The target is a DUF995 domain-containing protein from an Alphaproteobacteria bacterium.

Target sequence: MRLDIGGMTLALALCTAAPGASAQGVLKLAQAASPSESATAQRLVGVAAWNTLVGNSLTGKEDGETLVEYYAPDGTAKSMLGNEISTGKWALVGETICFQYSDQNEMECYKLEVMGNTVTFTDQKGTGTRYEILKGNPKGL

Starting nanobody, numbered sequentially along the chain: QVQLVESGGGLVQAEGSLRLSCLVSGDTDGIKFMGWYRQAPGKQREFVARIRPRHGTSYADSVRGRFTISKDNSKKTLYLQMGSLQPEDTAVYYCRLGGDDDYWGQGTQVTVSS

Every complex here was modeled, and every binding outcome is a prediction rather than a measurement.

## Step 1: Positions 29, 33 and 55

We began with D29→G + F33→R + H55→K. In the binder's CDR1, D29 grazed target K125 and T127, and F33 rested on target D63. In CDR2, H55 lay along target S79, L81 and E84 through S86, hydrogen-bonding to both serines.

Variant versus parent, predicted binding gave a large advantage to the parent. No reliable complex emerged. Lysine may have been a poor substitute for histidine's compact ring, but any of the three mutations could have been responsible.

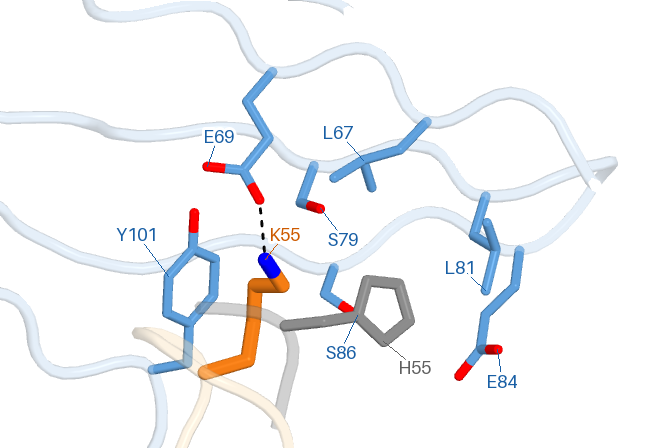
H55→K near target S79, L81, E84 and S86, with the old side chain gray, the new one orange and target residues blue. Here and below, any dashes link polar atoms that lie close in one sampled model; the text follows the consensus of the predictions, so the two can differ.

## Step 2: Positions 30 and 54

Next came G30→S + R54→L. The backbone of G30 hydrogen-bonded to target T127. R54 reached into an aromatic pocket of target F99, Y110, F121 and Y131, with a salt bridge to target E69 and hydrogen bonds to nearby tyrosines.

The pair left the nanobody a weaker predicted binder. L54 kept the aromatic packing but gave up the salt bridge, S30 made no lasting contact, and binder S58 lost its bond to target E84. Lost polar contacts at either mutated site could explain the decline.

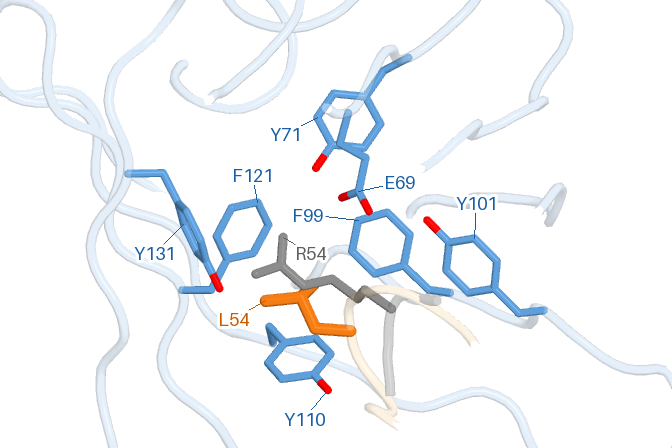
R54→L among target E69, F99, Y110, F121 and Y131.

## Step 3: Positions 53 to 55

P53→A + R54→L + H55→F changed three CDR2 neighbors. P53 leaned on target E108, R54 filled the pocket, and H55 bonded to target S79 and S86.

Modeling against the target placed this variant far below the parent. Its binding position was uncertain. Removing the polar side chains at 54 and 55 together may have left the loop poorly anchored.

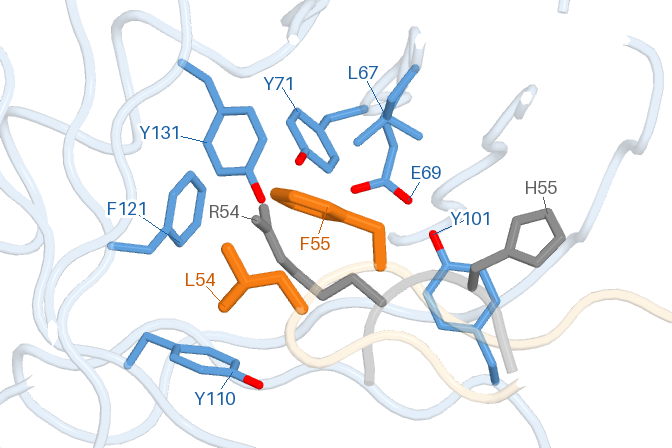
H55→F + R54→L near target E69, Y71, Y101 and Y110.

## Step 4: Positions 54 and 55

R54→F + H55→L again replaced the arginine paired with target E69 and the histidine beside the target's serines.

As a result, predicted affinity decreased sharply. The model could not settle on a complex. An aromatic pocket might seem to invite phenylalanine, but neither new side chain could supply the original hydrogen bonds.

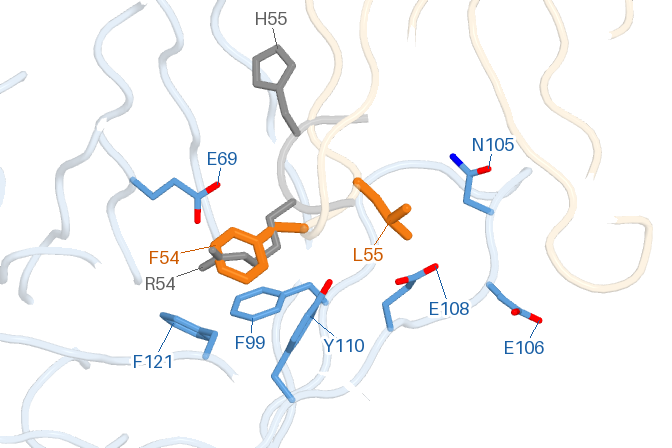
R54→F + H55→L near target E69, F99, Y110 and F121.

## Step 5: Positions 28, 55 and 57

Then came T28→E + H55→N + T57→R. T28 hydrogen-bonded to target K125, H55 still faced the serines, and T57 bonded to target D103.

Assessed against the target, the variant was predicted to bind more strongly, and it became the parent. The binder shifted: N55 now met target E108 through packing and a backbone hydrogen bond, E28 lay against target K125, and R57 only brushed target S86 and S102. Binder D29 gained a bond to target T127, and binder R50 a salt bridge to target D63. The gain may have come from the new seating as a whole.

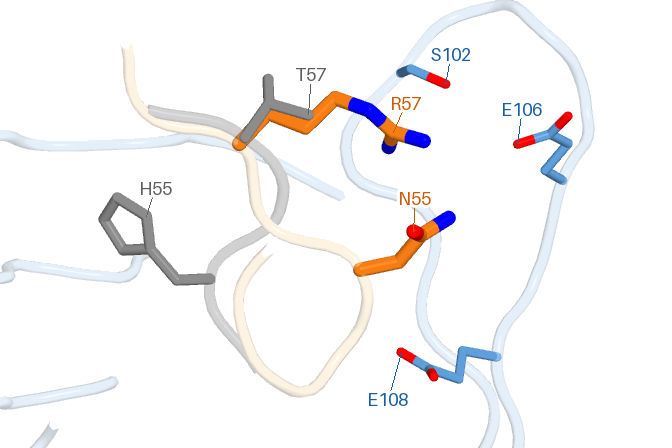
H55→N + T57→R near target S102, E106 and E108, with the old binder laid onto the new pose.

## Step 6: Positions 53 and 54

We turned to P53→I + R54→L. After the shift, P53 touched target E62, while R54 still occupied the pocket and paired with target E69.

This variant was a keeper, predicted to bind better, and became the parent. I53 contacted target E62 and T129 and made backbone hydrogen bonds to E62 and Y110; unlike proline, isoleucine has a backbone NH to offer. L54 retained the aromatic packing, while binder R52 switched its salt bridge from target E62 to E69. That handover may explain why leucine was accommodated here, although the earlier variants carrying it had fared worse.

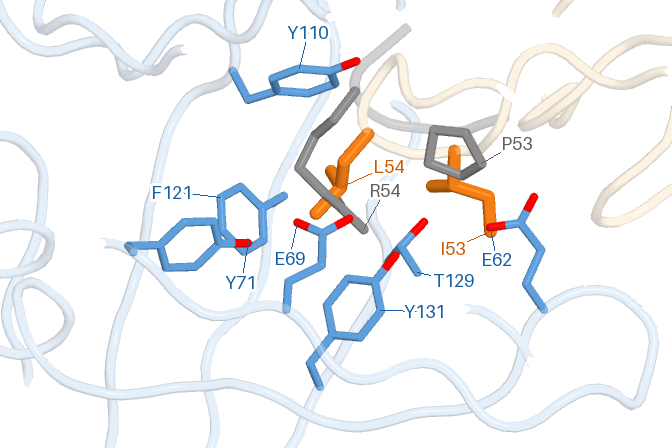
R54→L + P53→I near target E62, E69, Y110 and T129.

## Step 7: Positions 56 and 58

G56→Y + S58→T altered a glycine that skimmed target Y101 and a serine hydrogen-bonded to target E84.

Set against the parent, the variant was at a large disadvantage in predicted binding. Y56 pressed against target E69, S79 and Y101, and T58 touched E84 without the hydrogen bond. Backbone bonds from binder I31 to target K125 and binder I53 to target E62 disappeared. The bulky ring may have gained contact by displacing its neighbors.

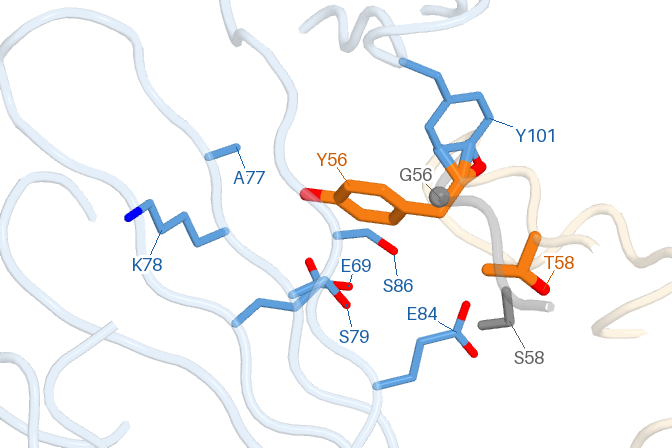
G56→Y + S58→T near target E69, S79, E84 and Y101.

## Step 8: Positions 54 and 100

In L54→I + D100→N, the leucine came from the aromatic pocket, and the CDR3 aspartate had no persistent target contact.

These mutations left a much weaker predicted binder, with no dependable placement. Isoleucine branches closer to the backbone than leucine and may have fitted the pocket poorly, though an indirect effect of N100 remained possible.

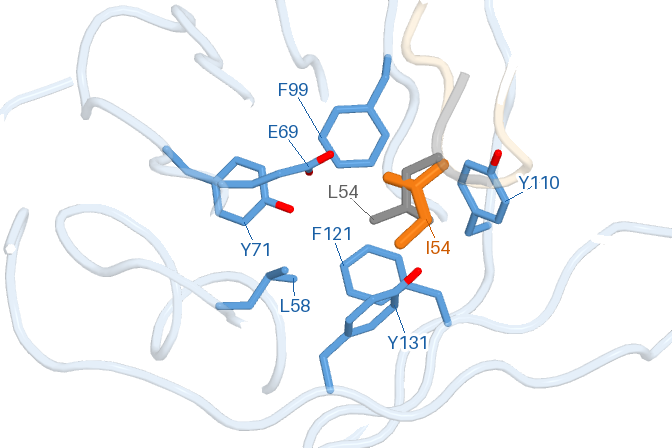
L54→I among target F99, Y110, F121 and Y131.

## Step 9: Positions 28 and 54

E28→T + L54→R restored two starting residues, replacing the glutamate against target K125 and the leucine in the pocket.

The prediction placed this variant far below the parent. T28 regained its bond to target K125, and R54 its salt bridge to target E69. However, binder G30 and K32 lost hold of target T127, and binder I31 lost its backbone bond to K125. Recovering the old contacts apparently did not compensate for loosening CDR1.

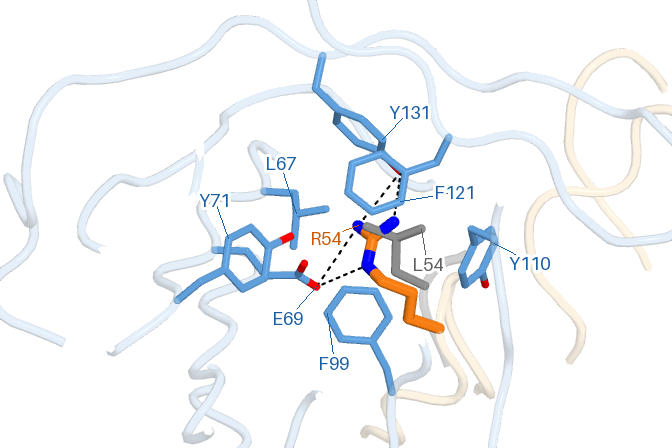
L54→R among target E69, F99, Y110 and Y131.

## Step 10: Positions 29 and 50

D29→L + R50→N removed a CDR1 hydrogen bond to target T127 and a CDR2 salt bridge to target D63.

With these mutations, predicted affinity increased, giving us a new parent. L29 settled against target G126, while N50 only grazed target E62. Binder R52 left target E69 and bonded to the backbone of target S79 and E84, and binder L54 added contact with E69. Either the new CDR1 packing or this rearrangement could have outweighed the lost bonds.

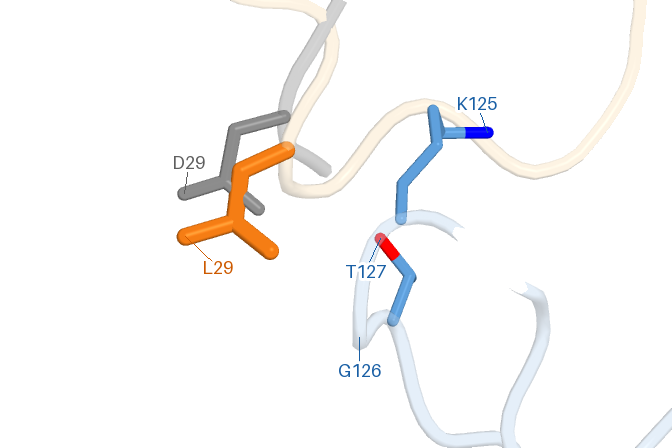
D29→L beside target K125, G126 and T127.

## Step 11: Positions 28, 32 and 57

Next was E28→V + K32→R + R57→T. E28 and K32 lay against target K125 and T127, respectively, and the backbone of R57 bonded to target S86.

In the modeled complex, the variant bound far less strongly than the parent. R32 bonded to target G128 and T129, and T57 kept the backbone bond, but V28 hardly reached K125. Binder L29 also lost target G126, and binder I31 its bond to K125. Once more, a loosened CDR1 was a plausible cause.

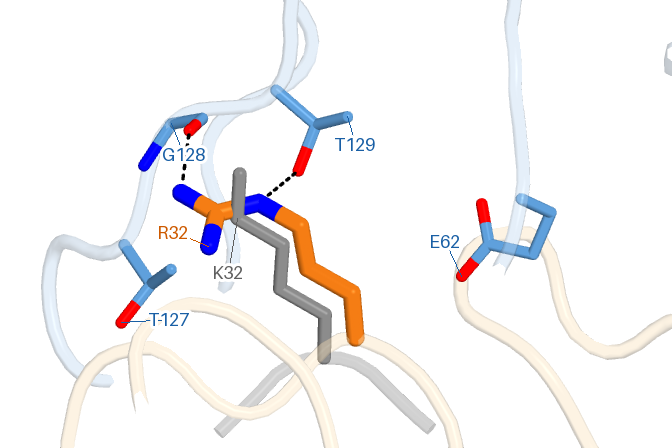
K32→R near target T127, G128 and T129.

## Step 12: Positions 52, 54 and 58

R52→N + L54→I + S58→Y all fell in CDR2. R52 touched target E62 and L81, bonded to S79 and formed a salt bridge with E84. L54 filled the pocket, and S58 lightly touched target L81 and E84.

This variant was dropped, as it was predicted to bind far worse. No credible arrangement was found. Asparagine lacks arginine's reach and charge, but the other mutations may also have contributed.

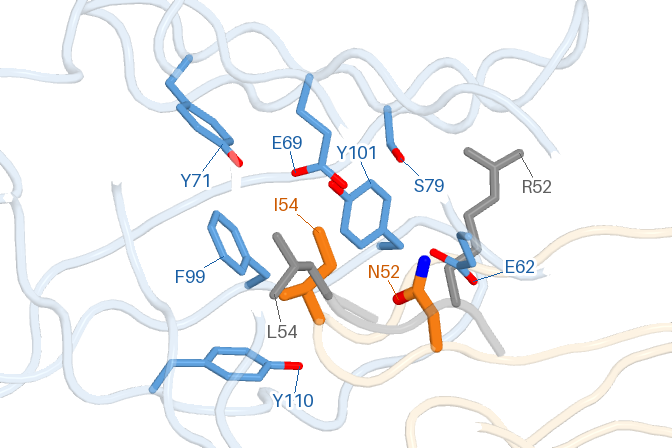
R52→N + L54→I near target E62, E69, S79 and Y110, with the variant laid onto the earlier design's pose.

## Step 13: Positions 52 and 54

R52→Q + L54→V shortened both the arginine bonded to target S79 and E84 and the pocket leucine.

In predicted binding, the advantage went heavily to the parent. The binder shifted, and Q52 kept only its packing with target E62 and L81. V54 no longer reached target E69 or F99, and the backbone bonds from binder I31 to target K125 and binder I53 to target E62 broke. Both replacements were probably too short to preserve the fit.

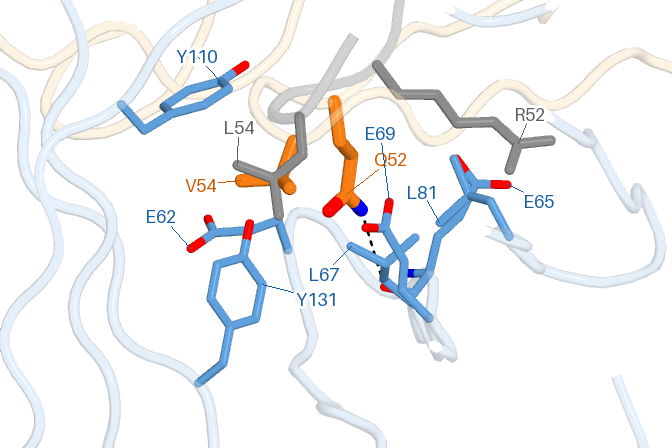
L54→V + R52→Q near target E62, E69, L81 and Y110.

## Step 14: Positions 29 and 55

L29→S + N55→H replaced the leucine on target G126 and the asparagine that touched target E108 and bonded to the backbone of target F99.

The change left a far weaker predicted binder, whose placement was unresolved. Histidine had suited the starting arrangement but perhaps not this one, and serine offered less surface for packing.

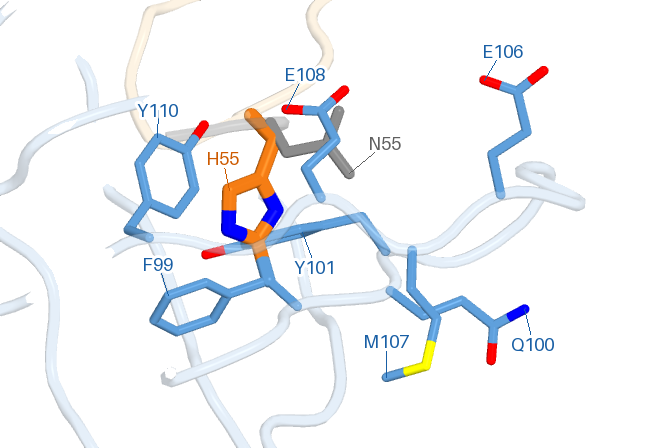
N55→H near target F99, Y101 and E108.

## Step 15: Positions 29, 33 and 54

L29→M + F33→D + L54→V changed the residues contacting target G126, target D63 and the pocket, respectively.

Modeling put this variant far below the parent, without a trustworthy complex. Aspartate may have been repelled by target D63, and valine may have underfilled the pocket.

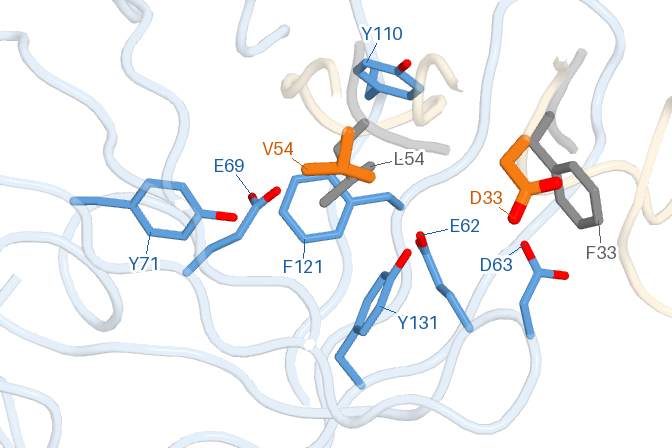
L54→V + F33→D near target E62, D63, Y110 and F121.

## What the target wants

The best design came from step 10 and carried T28→E + D29→L + R50→N + P53→I + R54→L + H55→N + T57→R. It was predicted to bind far better than the start, with a confidently modeled interface.

Final sequence: QVQLVESGGGLVQAEGSLRLSCLVSGDELGIKFMGWYRQAPGKQREFVANIRILNGRSYADSVRGRFTISKDNSKKTLYLQMGSLQPEDTAVYYCRLGGDDDYWGQGTQVTVSS

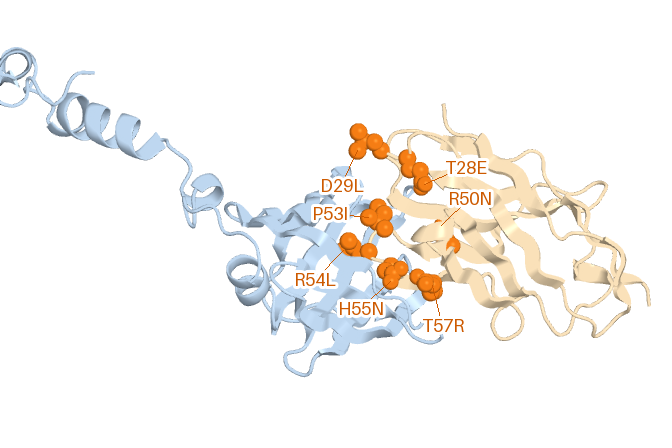
The whole final complex, with the target pale blue, the binder pale orange and side chains that differ from the start as orange spheres.

No mutation was tested alone, so these preferences are inferences. In CDR2, the predictions favored leucine at 54 for the target's aromatic pocket, paired with isoleucine at 53 and its backbone bonds. They favored a long, positive arginine at 52 for target S79 and E84, and a small, polar asparagine at 55 by target F99 and E108.

In CDR1, they favored glutamate at 28, leucine at 29 and phenylalanine at 33, with the backbone of G30 and I31 bonded to target T127 and K125. Around these loops, binder R64, K71 and R96 supplied positive charges for target E84, E108 and D63.

The predictions argued against combinations that put isoleucine, valine or phenylalanine at 54, shortened 52, added bulk at 56 or placed an acid at 33. Above all, they favored keeping both loops seated, since new contacts in one place repeatedly failed to make up for backbone bonds lost elsewhere.